# Designing a nanobody against an Ignatzschineria STAS domain-containing protein

The target is a STAS domain-containing protein from Ignatzschineria: MEKRIAEVVEEASIYQLKGCFDKFTIPEKWKQLKGQWESNPPSVIDLSGVEECDSALIALLVEAKRLSPNLAIDSIPENLVQLLELYQVKDLFS

The starting nanobody, numbered sequentially along its chain, is: DVQLQASGGGSVQAGGSLRLSCVASQNLLIFTIIGWYRQVPGSQRERVALIANDRPFYAGSVEGRFTISRDNAKNSIYLQMNNLKPEDSAVYYCRAQRLYQYWGQGTQVTVSS

Here is the predicted structure of the unmutated complex.
């Protein structure tokens, strides 16, 4: 049995994303995060635990940046950096 | 093209202090995240302290004992480590990121009881 797992662990305004963040996991996770981030905008999102991702993660991060303009993204996977460049949004996160 | 050179490690008895330094080849202001990680052989690197957009964050195991700082004029990142414990023994790596990550080569800290 194969499961897609996406976890978010929060400590002192650092949100660590763990597991698989793609079009299949993000919609439900966003429902859980949106209200929280509107009330307590994230300072850092740490991607070091992300094992798999697609362009849906970029959409999540764009929304996070809208809610927290000073947000920093830690440990961006190289394949995600390439997608940020492809979609011409890299400056939003640098 | 970004190079980080870490130094300041050494051996110290428990309760002692050390100050780590990391010199960057570029202006620190270009980075959104700068920080220190450590690794014990056989374990994953763990976050010790970081500065993200001018705000410091610390691992719970070091909070109150370690202080991260920077000197932008010297392109240097520091970690002041006080009240050291044997559990703090590790190779310490500095890291900087804007979009891509850059790592220093590490400096060994050994704390004997």

All structures and binding effects here are predicted rather than measured, and may be mistaken.

## Step 1: N53S+F57N

The nanobody substitutions N53S+F57N are predicted to reduce affinity. Both lie in the CDR2 loop. S53 keeps the hydrogen bond to the backbone of target N70 and also packs against that residue. However, the F57 ring covers target I14, S43 and V44, whereas the smaller, polar N57 reaches only I14, which probably explains the loss. Binder R47 also switches its salt bridge from target D46 to E11. The starting design remains the parent, on which the next step builds.

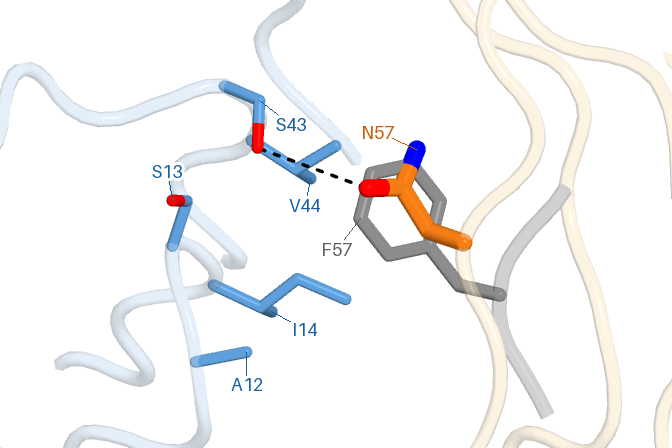
F57N is shown by target I14, S43 and V44, with the old side chain gray, the new one orange and target residues blue. In every panel, a dashed line is a polar contact in that particular model; the discussion ignores those that don't recur across predictions.

## Step 2: R55H+F57Y

The binder bearing R55H+F57Y is modelled to engage the target about as tightly as the parent does. Y57 covers target I14, S43 and V44 just as phenylalanine does, suggesting that either ring can serve. Nearby in CDR2, H55 loses arginine's hydrogen bond to target S43, while binder N53 and Q97 gain packing on target N70 and I76, respectively. The parent is kept.

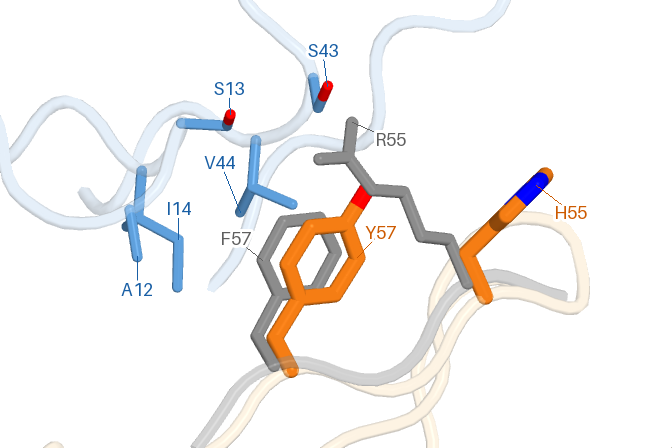
R55H+F57Y is shown by target I14, S43 and V44.

## Step 3: L50I+Y100H

Calculations indicate that L50I+Y100H favors complex formation. In CDR3, H100 preserves tyrosine's packing against target V81 and adds a hydrogen bond to E78, both helical residues. In CDR2, L50 only grazes target D74, and I50 grazes V44 and D74. Binder R47 gains a salt bridge to target D74, and binder N53 a hydrogen bond to the backbone of target L71. Histidine's bond is a plausible contributor, though neither substitution is tested alone. Both carry forward.

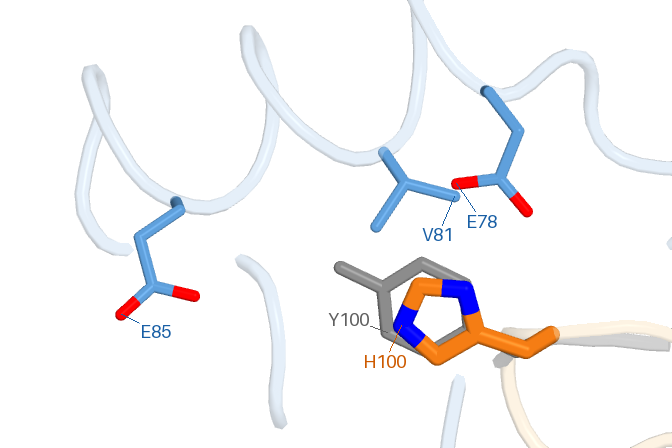
Y100H is shown by target E78, V81 and E85.

## Step 4: I33N+L99N

For I33N+L99N, predicted affinity is sharply down. In the parent, I33 of CDR1 rests on target strand residues A72 and D74, and L99 of CDR3 lies against target K90 and S94. The variant cannot be placed reliably on the target, so its contacts are unknown. Polar amides probably replace these hydrophobic side chains poorly. Neither substitution is kept.

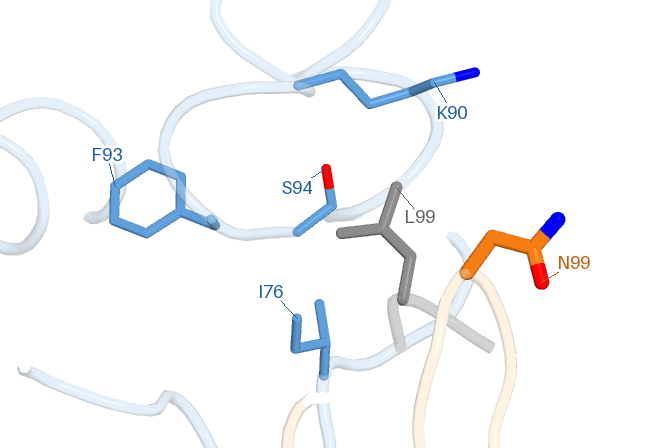
L99N is overlaid on the parent's pose by target K90, F93 and S94.

## Step 5: I50V+F57N

For I50V+F57N, the model gives greatly impaired binding. V50 loses isoleucine's faint contact with target V44 and D74. N57 again holds target I14 but lets go of S43 and V44. Shrinking both side chains probably leaves the hydrophobic surface around target V44 poorly covered. The parent stays.

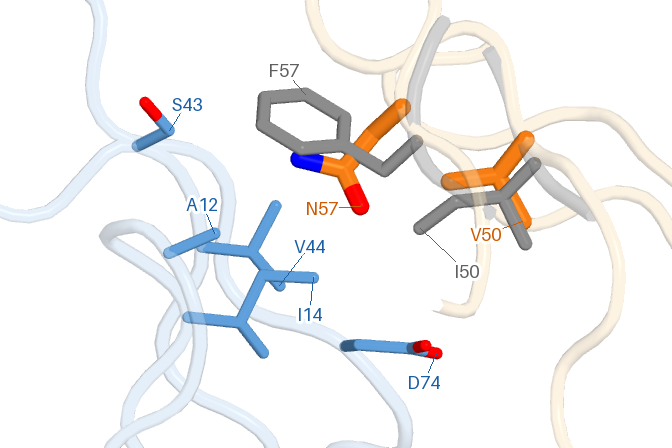
I50V+F57N is shown by target I14, S43, V44 and D74.

## Step 6: I33L+Q101T

The prediction for I33L+Q101T is lower affinity. L33 still touches target D74 but misses A72, so shape may matter even between the isomers leucine and isoleucine. In CDR3, the shorter T101 loses glutamine's contact with target S75. Binder R95 gains a hydrogen bond to that serine, while binder Q97 loses one to the backbone of target I76. The pair is dropped.

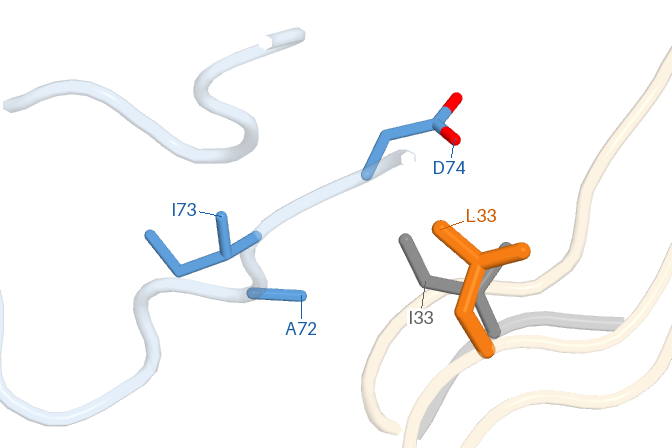
I33L is shown by target A72, I73 and D74.

## Step 7: T32V+I33Y

With T32V+I33Y, the binder is expected to hold the target far less tightly than the parent does. In CDR1, T32 packs against target S94, whereas V32 only brushes A72 and S94. Y33 gains a hydrogen bond to target D74 but leaves A72. Binder F57 also loses target V44, and binder Q97 its bond to the target I76 backbone, suggesting that the bulky ring disturbs the surrounding fit. The parent is unchanged.

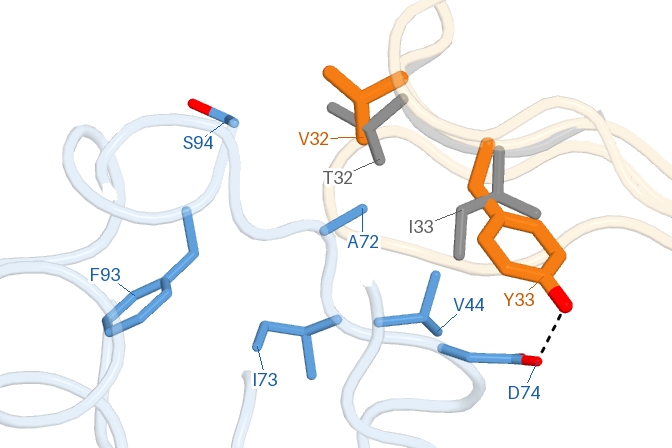
T32V+I33Y is shown by target V44, A72, D74 and S94.

## Step 8: T32V+Q97V

T32V+Q97V is calculated to favor the complex. With I33 still beside it, V32 now packs against target A72 as well as S94. In CDR3, V97 gives up glutamine's hydrogen bonds to the backbone of target I73, S75 and I76, and only skims I73 and D74. Binder Y37 and R47 lose their bonds to target D74, and binder N53 its bond to target L71.

Better nonpolar packing may help, but the contacts do not readily explain a gain amid so many losses. Both substitutions enter the parent.

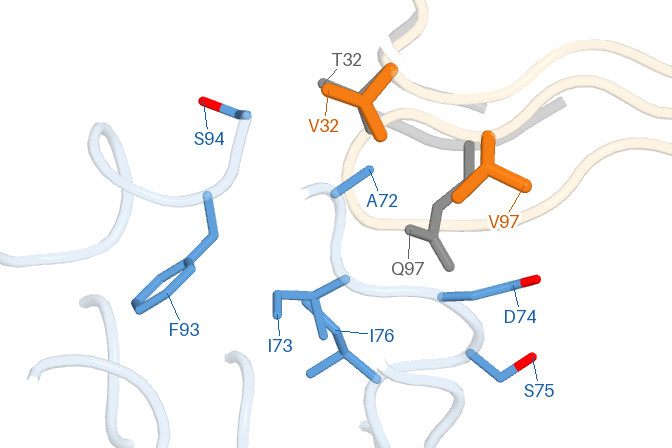
T32V+Q97V is shown by target A72, I73, D74, S75, I76 and S94.

## Step 9: V97P+H100R

With V97P+H100R, computed affinity falls steeply. P97 sits more closely against target D74 than valine does, but proline may restrict the shape of CDR3. R100 loses histidine's hydrogen bond to target E78 and finds no stable partner, despite its complementary charge. Binder V32 and L99 also lose target S94, and binder R55 its bond to target S43. The parent is retained.

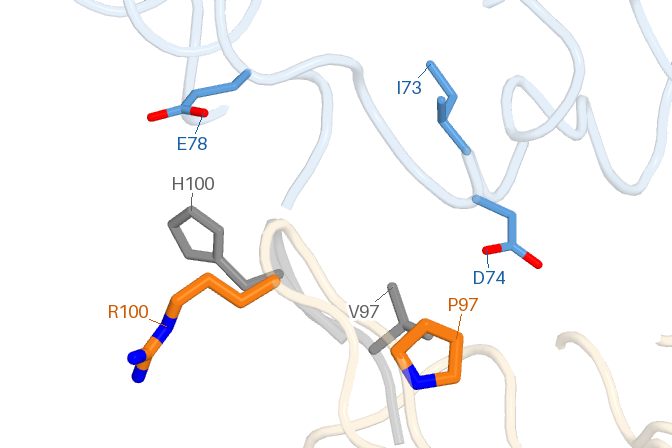
V97P+H100R is shown by target I73, D74 and E78.

## Step 10: V32L+F57A

The modelled result of V32L+F57A is much poorer binding. L32 keeps valine's contacts with target A72 and S94. A57 merely grazes target I14, where the ring packs against both I14 and S43, making it the likelier cause. Binder R55 also loses its bond to target S43, although binder I33 picks up target V44. Neither substitution carries forward.

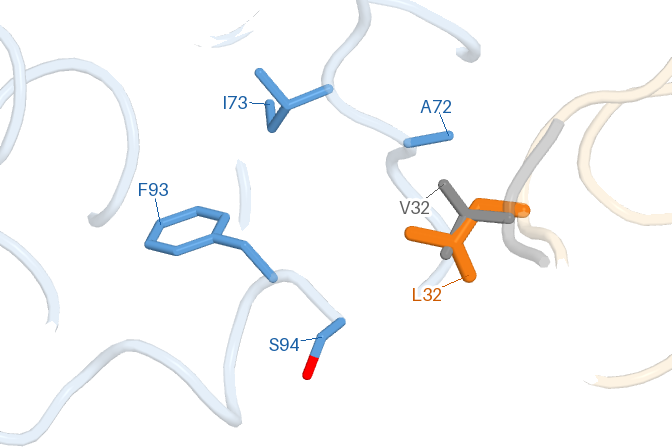
V32L is shown by target A72, I73, F93 and S94.

## Step 11: F57V+R95T

F57V+R95T is predicted to reduce affinity greatly. It removes the ring lying on target I14 and S43, along with the CDR3 arginine that forms a salt bridge with target D74 and a hydrogen bond with S75. Threonine has neither that charge nor that reach. No dependable binding arrangement emerges, and the two effects cannot be separated. The parent stands.

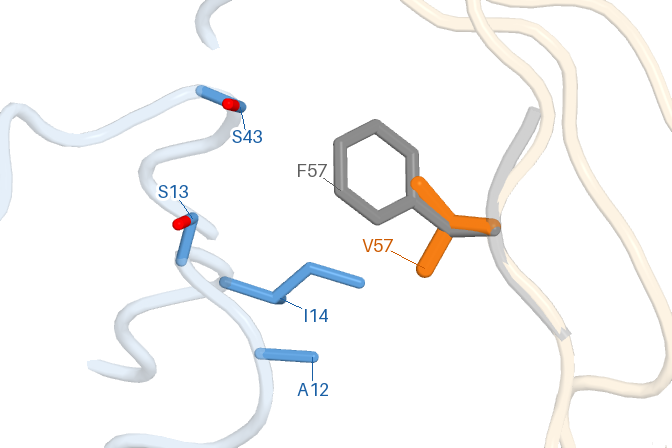
F57V is overlaid on the parent's pose by target I14 and S43.

## Step 12: R95K+R98N

The binder carrying R95K+R98N is predicted to engage the target more tightly than the parent does. K95 conserves the positive charge, the salt bridge to target D74 and the hydrogen bond to S75. Also in CDR3, N98 trades arginine's packing on target S94 for light contact with I73 and I76.

The gain may come from neighbors: binder Y37 regains its hydrogen bond to target D74, binder V97 settles against that aspartate, and binder Q101 bonds to target S75. Both substitutions join the parent.

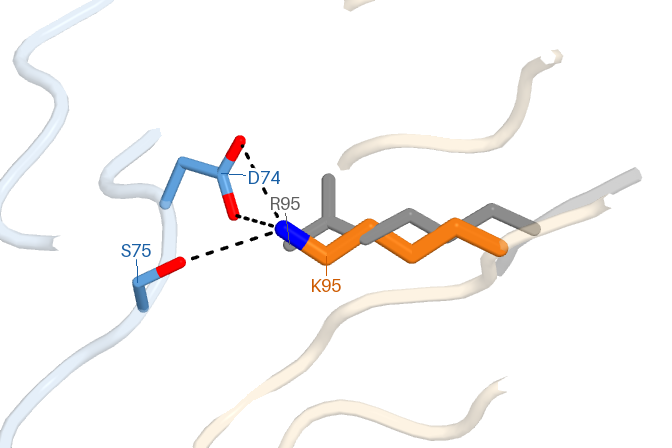
R95K is shown by target D74 and S75.

## Step 13: I33K+A52M

Calculations indicate that I33K+A52M strongly disfavors complex formation. Lysine brings a charge where I33 packs against target A72 and D74. Methionine adds bulk where A52 of CDR2 just reaches target V44 and A72. The variant's placement is uncertain, so lost packing and crowding are only possible explanations. The pair is discarded.

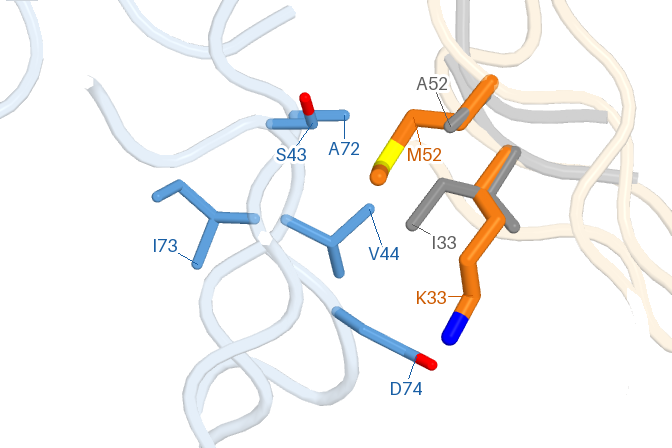
I33K+A52M is overlaid on the parent's pose by target V44, A72 and D74.

## Step 14: A52I+F57G

For A52I+F57G, expected affinity is far below the parent's. Isoleucine enlarges the small side chain facing target V44 and A72, while glycine removes the ring covering target I14 and S43 and may loosen CDR2. The model again finds no trustworthy placement, and the missing ring alone might account for that. The parent stays.

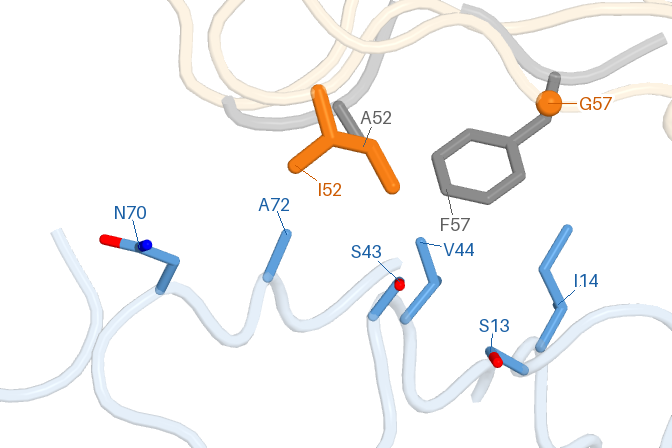
A52I+F57G is shown by target I14, S43, V44 and A72.

## Step 15: I33V+K95N

For I33V+K95N, the model reports severely impaired binding. Valine shortens the side chain resting on target A72 and D74, and neutral asparagine cannot reproduce lysine's salt bridge to D74. The new contacts cannot be assigned with confidence, but the result resembles step 11, which also removes this charge. Neither substitution is adopted.

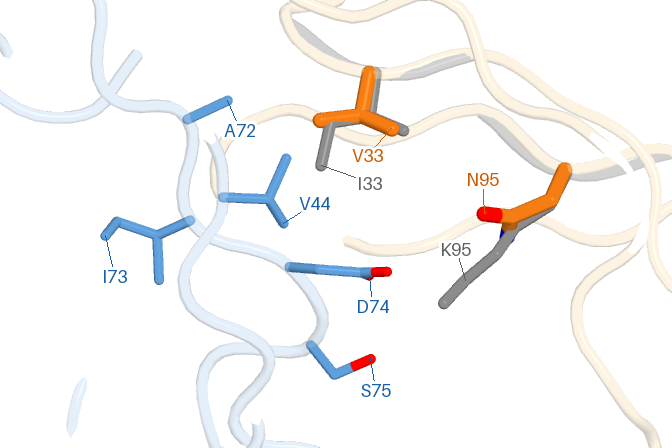
I33V+K95N is overlaid on the parent's pose by target A72, D74 and S75.

## Step 16: F57N+K95N

The prediction for F57N+K95N is a large loss of affinity. The binder adopts a different pose, in which N57 leaves target I14 and S43 and only brushes D91 and L92. N95 loses lysine's bonds to target D74 and S75 and makes no lasting contact. This suggests that the ring and the charge together help orient the nanobody. The parent is kept.

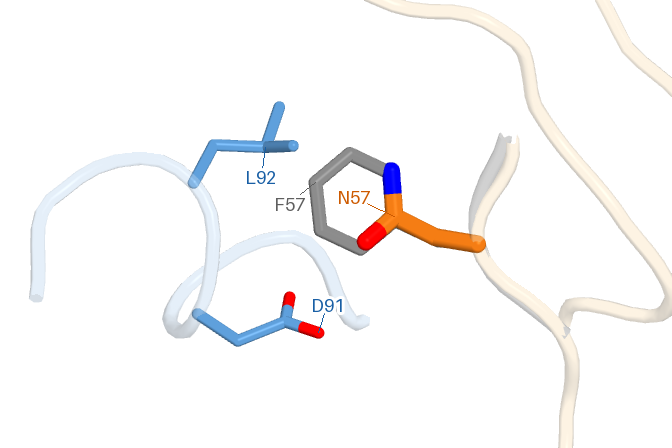
F57N is shown by target D91 and L92, with the parent overlaid on the variant's pose.

## The final design and what the predictions favor

The best design comes from step 12 and carries T32V+L50I+R95K+Q97V+R98N+Y100H. Its interface is confidently modelled, and it is predicted to bind far better than the starting nanobody.

Its sequence is: DVQLQASGGGSVQAGGSLRLSCVASQNLLIFVIIGWYRQVPGSQRERVAIIANDRPFYAGSVEGRFTISRDNAKNSIYLQMNNLKPEDSAVYYCKAVNLHQYWGQGTQVTVSS

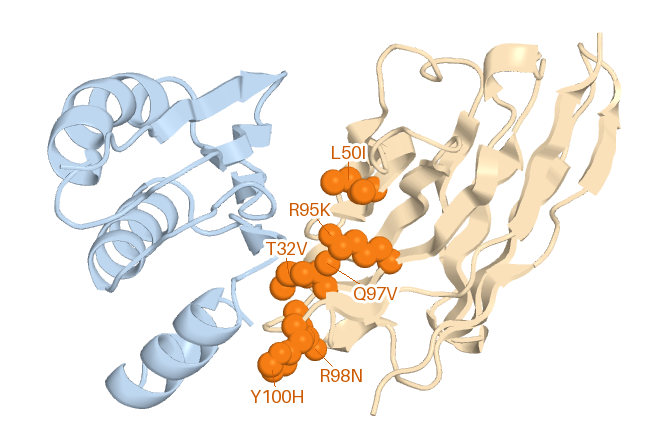
The final complex is shown with the target pale blue, the binder pale orange and side chains that differ from the start as orange spheres.

Because the substitutions come in pairs, preferences at single positions are inferences. The predictions most consistently favor three binder features. The first is an aromatic ring at position 57, phenylalanine or apparently tyrosine, over target I14 and S43. The second is lysine or arginine at position 95, paired with target D74. The third is isoleucine at position 33, against target A72 and D74, since every variant replacing it fares worse.

Around these, the favored binder places V32 against target A72 and S94, L99 against target K90, F93 and S94, and H100 in a hydrogen bond with target E78. Its framework residues Y37 and R47 bond to target D74 and D46, respectively, though neither is varied.

The predictions argue against small or nonaromatic residues at binder position 57 and short, neutral ones at 95. More tentatively, they discourage bulk at 52, proline at 97, asparagine at 99 and arginine at 100. Extra hydrogen bonds are not reliably rewarded, so the favored approach is to preserve close hydrophobic packing and keep a positive charge beside target D74.